# Mutating a nanobody against a MarR family regulator

The target is a MarR family transcriptional regulator from Actinomycetes, possibly just one domain of it.

Target sequence: MGIVTALVRSTFLVNAVYSESAREHGITMPQGQLLCVLMGRPYGMTELGAVLRLAKSSLTGLVDRTERNGLVRREPDPRDTRAVLVALTPEGKRLAGEFYAETCRRIEQLPAGLDAADRDRLADLLGRVVTDNEVPPVFLDR

Starting nanobody: QVQLQESGGGLVQAGGSLRLSCAASGSLSSNNLVGWYRQAPGKQREFVAISIRDSPIYAGSVKGRFTISRDNAKNTVYLQMNSLEPEDTAVYYCNVLKDDVDYWGQGTQVTVSA

Backbone model:
């Protein structure tokens, strides 16, 4: 199997795990991505759109739906009261943590057929590819 | 209902270690989300580590260097910080999520000198 097919099929593999975990936690995959980003800190809408690579209208819809579910809220930025931040609610924080922990556990199982040396090498090479292509911090662990 | 008091902060040289403790006035269970956040001057408070049902989650910048733990019998949360860097300089806050309420400590200063 060549590098192109390996990369493309790996995205299907990881996305399947992510989507299944999200469904089991009662959220969509884009909501799961939003919650994981917000675990780090609150974000303004412009910055959040850049990190999630979402157009303004798509992001607004996502935030609105997630807020209706009680998982995020808009709040004033204490550093600039005219600016609005999106932040996790207490329920959103608990759900984000549970979803993230379970998703990490499942992803860690995917390379179980590799020995430790090959697993470390794979992570190192993929990490280099991710860094060289400036992938945003859409997942908390490196 | 829950009061949190951090301790163990201070001044340390780069490469050094510190252990933070957070004493909770109320009972903790494994179902309570516990965590540590930090805030450097002029920056937002940011996530450092949390523990949910004994499953720790770390910010990428501290993974492999910091370890969160807890002793529910003592109602205490810990943060072991190894290989400290000047970028780790911040006020560190203990956080407990209990009954859908976030509780925060007053913070403890950690300063890492070059």
């Amino acid at each position: 199997m060549g590098i192109v097919t390996a990369l493309v099929r790996s995205t299907f593999l990881v996305n399947a795990v992510y989507s299944e975990s999200a469904r089991e936690h009662g959220i969509t995959m884009p909501q799961g991505q939003l919650l994981c980003v917000l675990m780090g800190r609150p974000y303004g809408m412009t910055e959040l759109g850049a990190v999630l690579r979402l157009a303004k209208s798509s992001l607004t819809g996502l935030v609105d739906r997630t807020e209706r579910n009680g998982l995020v809220r808009r709040e004033p930025d204490p550093r600039d009261t005219r600016a609005v931040l999106v932040a996790l609610t207490p329920e959103g924080k608990r759900l984000a943590g549970e979803f993230y922990a379970e998703t990490c556990r499942r992803i860690e199982q995917l390379p179980a057929g590799l020995d430790a040396a090959d697993r470390d090498r794979l992570a190192d090479l993929l990490g280099r590819v991710v860094t060289d292509n400036e992938v945003p911090p859409v997942f908390l662990d490196r | 209902q829950v009061q949190l008091q951090e301790s163990g902060g201070g001044l340390v040289q780069a490469g050094g270690s510190l252990r933070l403790s957070c004493a909770a006035s109320g009972s903790l269970s494994s179902n309570n989300l516990v965590g540590w956040y930090r805030q450097a001057p002029g920056k937002q408070r940011e996530f450092v580590a949390i523990s949910i049902r004994d499953s720790p989650i770390y910010a990428g910048s501290v993974k492999g260097r910091f370890t969160i733990s807890r002793d529910n019998a003592k109602n205490t949360v810990y943060l072991q910080m190894n290989s400290l860097e000047p970028e780790d300089t911040a006020v560190y806050y203990c956080n407990v999520l209990k009954d859908d309420v976030d509780y925060w400590g007053q913070g403890t200063q950690v300063t890492v000198s070059a």

All structures and effects on binding here are computed, not measured, and may be mistaken. Numbering is sequential along each chain, not by an antibody scheme.

The nanobody starts against a helical stretch of the target and nearby loops. Binder Leu33, Tyr37, Asn95 and Asp102 surround target Lys93. In CDR3, Leu97 rests on target Pro90 and Arg94, and Asp100 pairs with that arginine. In CDR2, Arg53 pairs with target Glu98, while Ile57 lies on target Tyr100 and Ala101. Framework Gln44 and Phe47 hold target Gly40 to Pro42.

Mutations are always in the binder. Each mutant is built from and compared with the reference, the best design so far.

## Leu50, His58 and Met97

With leucine in place of Ile50, histidine in place of Tyr58 and methionine in place of Leu97, predicted affinity decreases sharply. No reliable pose emerges. Of the replaced residues, only Leu97 makes substantial contact, so flexible methionine may fit target Pro90 and Arg94 less well.

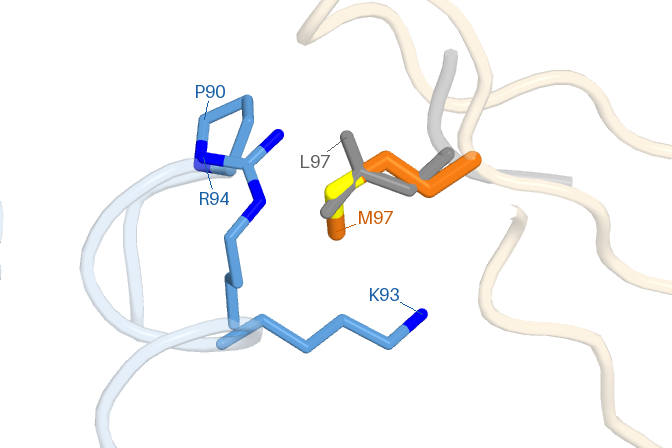
Methionine in place of Leu97 near target Pro90, Lys93 and Arg94, with the old side chain gray, the new one orange and target residues blue. Throughout, dashed lines are the polar contacts of just the one model drawn; the description keeps to bonds found in a majority of the models.

## Tyr33, Pro59 and Tyr97

Tyrosine in place of Leu33, proline in place of Ala59 and tyrosine in place of Leu97 give a much weaker expected binder, with no dependable pose. The rings might crowd target Lys93 and Arg94, where the leucines sit, or proline might strain CDR2.

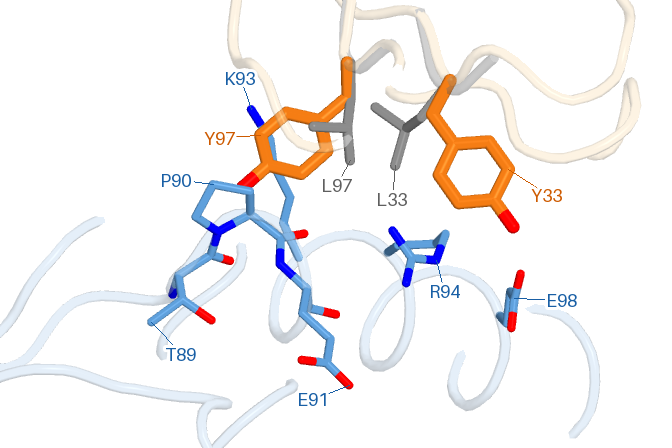
Tyrosines in place of Leu33 and Leu97, overlaid on the earlier pose near target Pro90, Lys93 and Arg94.

## Phe33, Thr56 and Asn99

This mutant has phenylalanine in place of Leu33, threonine in place of Pro56 and asparagine in place of Asp99. The modelled interface improves, and it becomes the reference. Phe33 keeps the contact with target Lys93, offering it a broader face. Thr56 only grazes target Arg142, and Asn99 has no lasting contact, so the source of the gain is unclear.

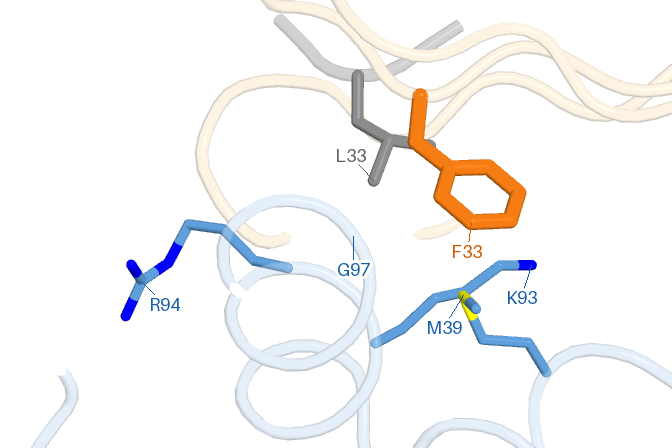
Phenylalanine in place of Leu33, with target Met39, Lys93, Arg94 and Gly97.

## Phe55, Trp97 and Lys100

With phenylalanine in place of Ser55, tryptophan in place of Leu97 and lysine in place of Asp100, the modelled interface deteriorates badly and its geometry becomes uncertain. Lysine would face target Arg94 with like charge where aspartate forms a salt bridge, and tryptophan may not fit the leucine's space.

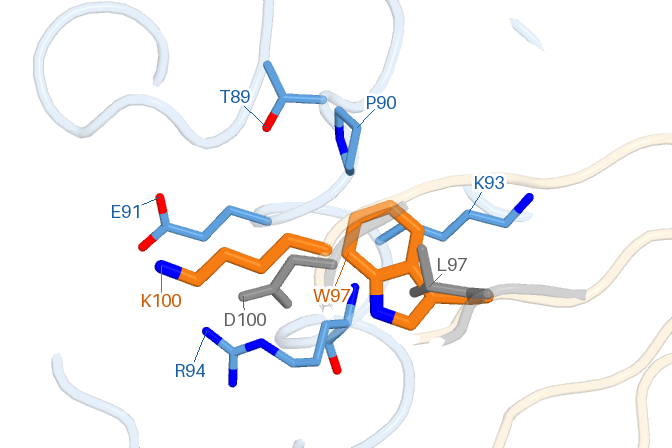
Tryptophan in place of Leu97 and lysine in place of Asp100, overlaid on the earlier pose near target Pro90, Glu91 and Arg94.

## Asp32, Asp55 and Phe57

Aspartate in place of Asn32, aspartate in place of Ser55 and phenylalanine in place of Ile57 increase predicted affinity, and all carry forward. Where serine hardly reaches the target, Asp55 forms a salt bridge with target Arg142. Isoleucine touches target Tyr100 and Leu140; the wider Phe57 spans target Tyr100, Ala101, Cys104 and Arg142. Both plausibly help, while Asp32 makes no steady contact. Binder Phe33 also shifts onto target Arg94 and Gly97.

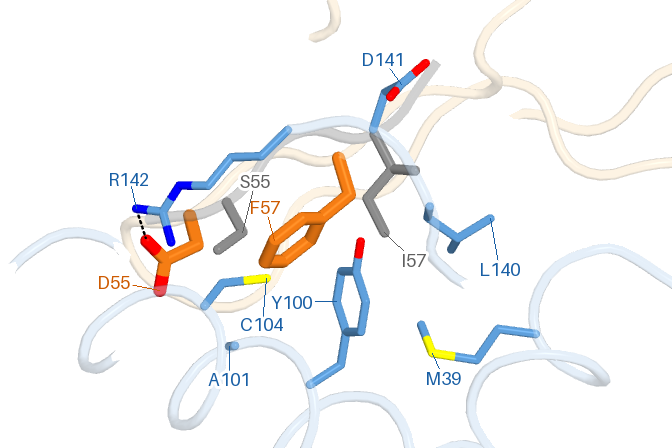
Phenylalanine in place of Ile57 and aspartate in place of Ser55, near target Tyr100, Ala101, Cys104 and Arg142.

## Phe58 and Tyr100

Phenylalanine in place of Tyr58 and tyrosine in place of Asp100 are expected to weaken binding greatly. The pose is unresolved. Tyr58 binds target Asp141 through its backbone, which phenylalanine could also do, so losing the aspartate that pairs with target Arg94, or adding bulk there, is the likelier cause.

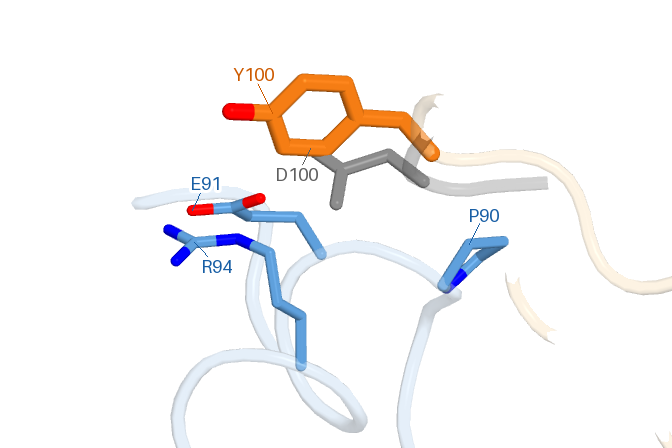
Tyrosine in place of Asp100, with target Pro90, Glu91 and Arg94.

## Asp31 and Ser56

With aspartate in place of Asn31 and serine in place of Thr56, the mutant is expected to be a stronger binder and becomes the reference. Asp31 now brushes target Arg94, where negative charge may help. Ser56, much like threonine, only skims the target's tail, and binder Phe57 adds contact with target Leu140. These small changes do not fully explain the gain.

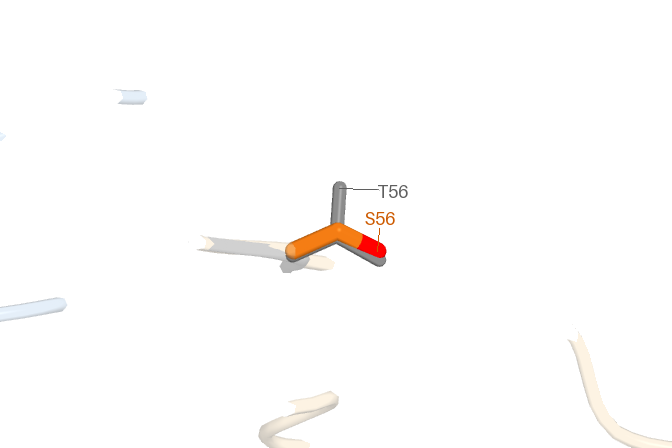
Serine in place of Thr56, with no target residue near enough to draw.

## Leu52, Lys53 and Asp97

Here the mutations are leucine in place of Ile52, lysine in place of Arg53 and aspartate in place of Leu97. Predicted affinity falls steeply, with no trustworthy pose. Aspartate complements the charge of target Lys93 and Arg94, but probably cannot replace leucine's nonpolar packing. The other mutations may disturb contacts with target Gly97 and Glu98.

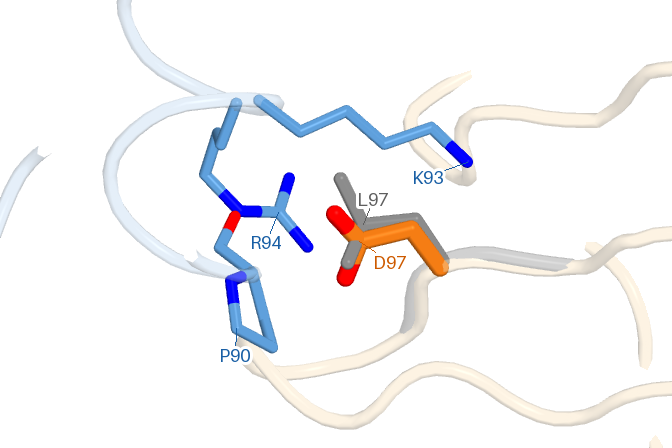
Aspartate in place of Leu97, overlaid on the earlier pose with target Pro90, Lys93 and Arg94.

## Leu33, Ile57 and Thr100

The modelled interface deteriorates with leucine in place of Phe33, isoleucine in place of Phe57 and threonine in place of Asp100. Leu33 retreats from target Arg94, Gly97 and Glu98 to Lys93. Ile57 reaches only target Met39 and Tyr100, and Thr100 gives up the salt bridge to target Arg94.

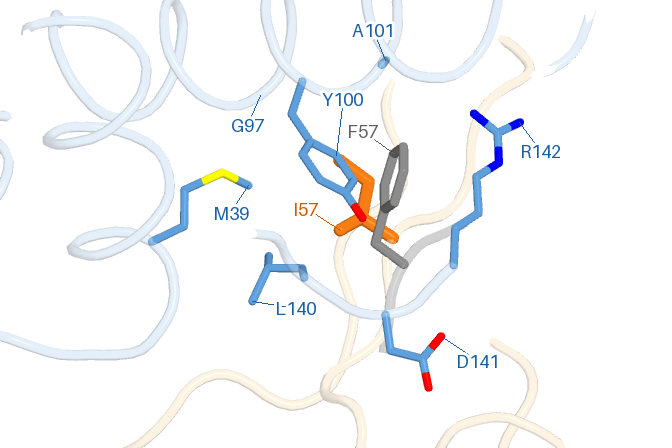
Isoleucine in place of Phe57, near target Met39, Tyr100, Ala101 and Leu140.

## Ile57 and Pro100

Isoleucine in place of Phe57 and proline in place of Asp100 make a far weaker expected binder. Position 57 again covers less surface, and the salt bridge to target Arg94 disappears. The drop exceeds that of the Thr100 mutant, perhaps because proline also constrains CDR3.

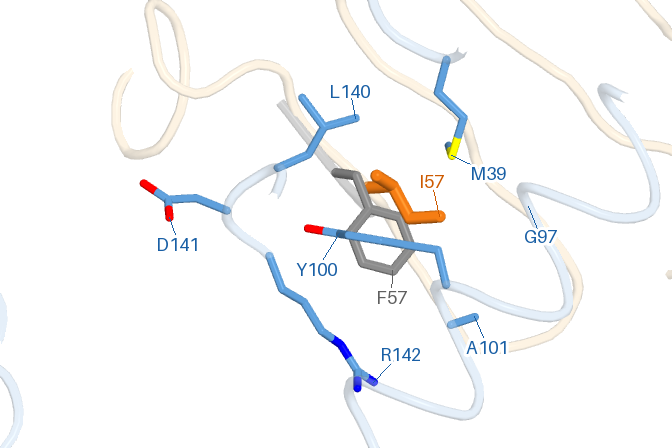
Isoleucine in place of Phe57, beside target Met39, Tyr100 and Arg142.

## Arg58 and Ala95

With arginine in place of Tyr58 and alanine in place of Asn95, predicted affinity decreases substantially. Arg58 preserves the backbone bond to target Asp141, but alanine cannot make asparagine's hydrogen bond to target Lys93. Binder Asp55 also loses a salt bridge to target Arg105. Either mutation could be responsible.

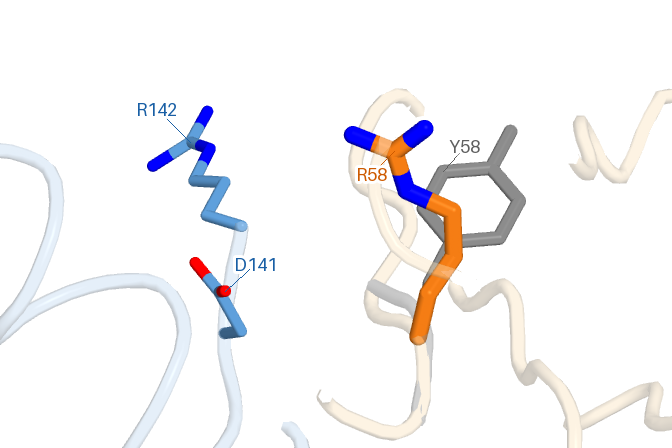
Arginine in place of Tyr58, with target Asp141 and Arg142.

## Gln33, Leu57 and Phe58

Glutamine in place of Phe33, leucine in place of Phe57 and phenylalanine in place of Tyr58 leave predicted affinity about unchanged, so the reference stays. Gln33 covers less surface but hydrogen-bonds to the backbone of target Arg94, possibly compensating. Leu57 retains target Tyr100, Leu140 and Arg142. Phe58 keeps its backbone bond, suggesting the hydroxyl is dispensable.

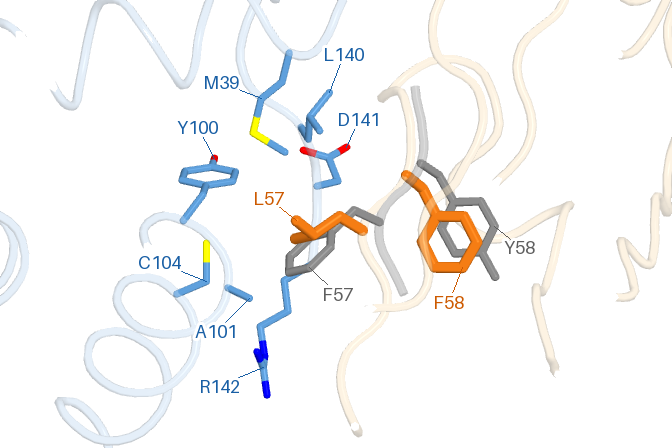
Leucine in place of Phe57 and phenylalanine in place of Tyr58, near target Tyr100, Leu140, Asp141 and Arg142.

## Tyr97, Leu100 and Phe102

With tyrosine in place of Leu97, leucine in place of Asp100 and phenylalanine in place of Asp102, the modelled interface deteriorates severely. The nanobody shifts, and CDR3 loses its packing on target Pro90 and its salt bridges to target Lys93 and Arg94. Added hydrophobic bulk appears a poor substitute for matching charge.

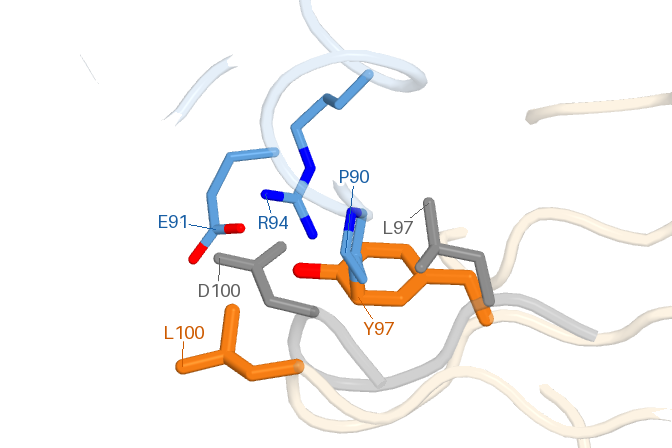
Tyrosine in place of Leu97 and leucine in place of Asp100, with the old binder overlaid on the new pose near target Pro90, Glu91 and Arg94.

## Leu33 and Ile57

Leucine in place of Phe33 and isoleucine in place of Phe57 lower predicted affinity. Leu33 returns to target Lys93, Ile57 misses target Cys104, Leu140 and Arg142, and binder Asp55 loses its bridge to that arginine. This pair thus costs something even with binder Asp100 intact.

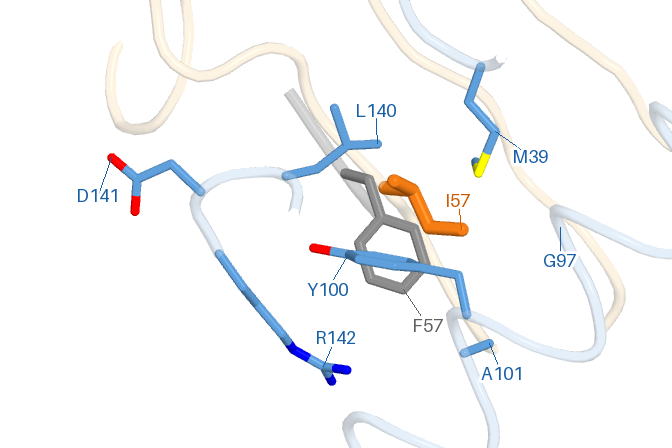
Isoleucine in place of Phe57, near target Met39, Gly97, Tyr100 and Ala101.

## Asp50, His58 and Val100

A much weaker binder is expected from aspartate in place of Ile50, histidine in place of Tyr58 and valine in place of Asp100. No convincing pose is found. Valine cannot pair with target Arg94, and Asp50 may bury a charge at the interface.

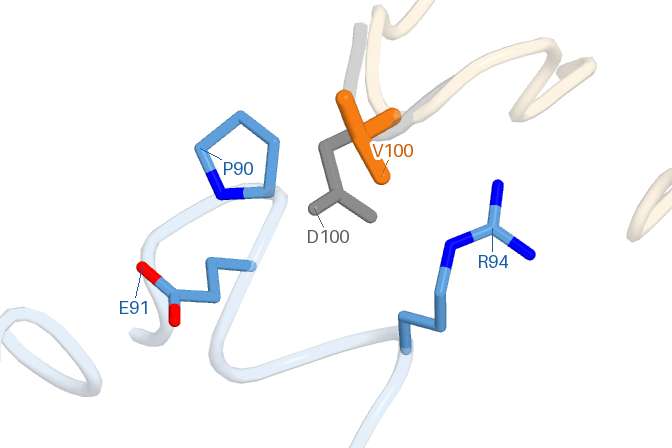
Valine in place of Asp100, overlaid on the earlier pose with target Pro90, Glu91 and Arg94.

## Asp95, Ser99 and Thr100

Predicted affinity holds roughly level with aspartate in place of Asn95, serine in place of Asn99 and threonine in place of Asp100, and the reference is kept. Thr100 loses the salt bridge to target Arg94, but Asp95 turns a hydrogen bond with target Lys93 into a salt bridge. Binder Ser99 and Leu97 add backbone hydrogen bonds with target Arg94. The gains may offset the loss.

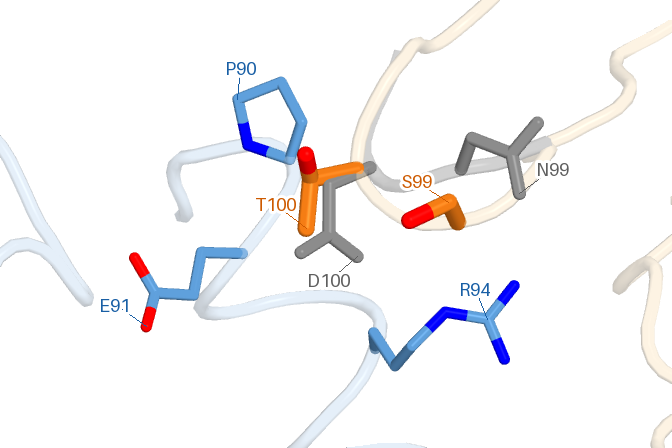
Threonine in place of Asp100 and serine in place of Asn99, with target Pro90, Glu91 and Arg94.

## Leu33 and Asp99

Leucine in place of Phe33 and aspartate in place of Asn99 sharply reduce predicted affinity. Leu33 again trades broader packing for target Lys93, Asp99 loses asparagine's faint contact with target Arg94, and binder Ile52 leaves target Gly97. These losses hardly account for so large a drop.

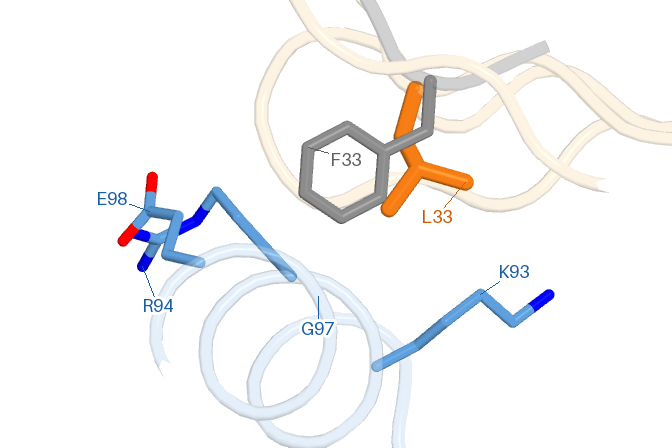
Leucine in place of Phe33, with target Lys93, Arg94, Gly97 and Glu98.

## Leu33 and Arg97

With leucine in place of Phe33 and arginine in place of Leu97, the modelled interface deteriorates greatly and no credible pose remains. Besides losing the ring at 33, the mutant puts positive charge beside target Lys93 and Arg94, which probably repel it.

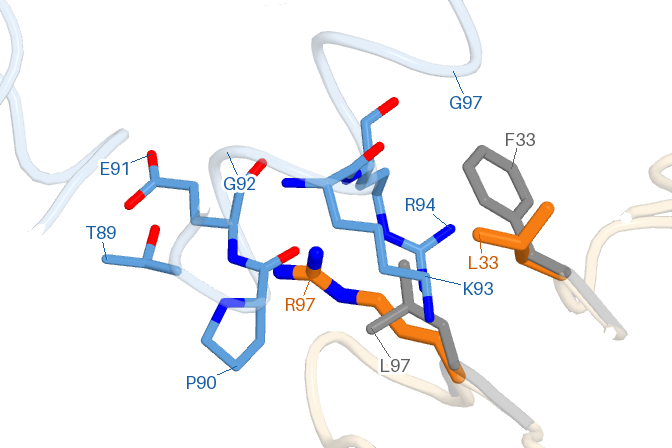
Arginine in place of Leu97 and leucine in place of Phe33, overlaid on the earlier pose near target Pro90, Lys93 and Arg94.

## The final design

The best design is the reference carrying Asp31, Asp32, Phe33, Asp55, Ser56, Phe57 and Asn99. It has a confidently modelled interface and is expected to bind far more strongly than the start.

Final sequence: QVQLQESGGGLVQAGGSLRLSCAASGSLSSDDFVGWYRQAPGKQREFVAISIRDDSFYAGSVKGRFTISRDNAKNTVYLQMNSLEPEDTAVYYCNVLKNDVDYWGQGTQVTVSA

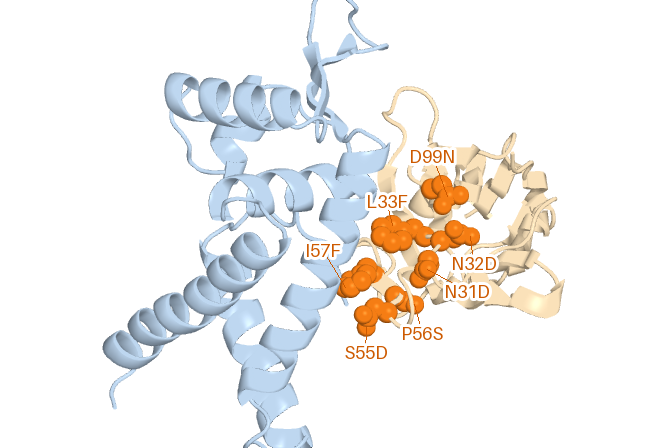
The final complex, with the target pale blue, the binder pale orange and side chains that differ from the start as orange spheres.

## What this target wants

No mutation is tested alone, so individual preferences are inferences. The predictions favor acidic or polar partners for target Lys93 and Arg94: binder Tyr37, asparagine or aspartate at 95, Asp102 and Asp100, although Thr100 is tolerated alongside Asp95 and Ser99. They also favor leucine at binder position 97, since every mutant replacing it fares far worse.

Further along the target, the favored binder has Phe33 over the helix, Phe57 on the patch around target Tyr100, and Asp55 facing target Arg105 and Arg142. Gln33 with Leu57 and Phe58 does about as well. Binder Arg53 keeps its pairing with target Glu98, while Gln44, Phe47 and the backbone at 58 hold the target's loops.

The predictions argue against positive charge or bulky rings at binder positions 97 and 100, proline or hydrophobic residues at 100, and a return to Leu33 or Ile57.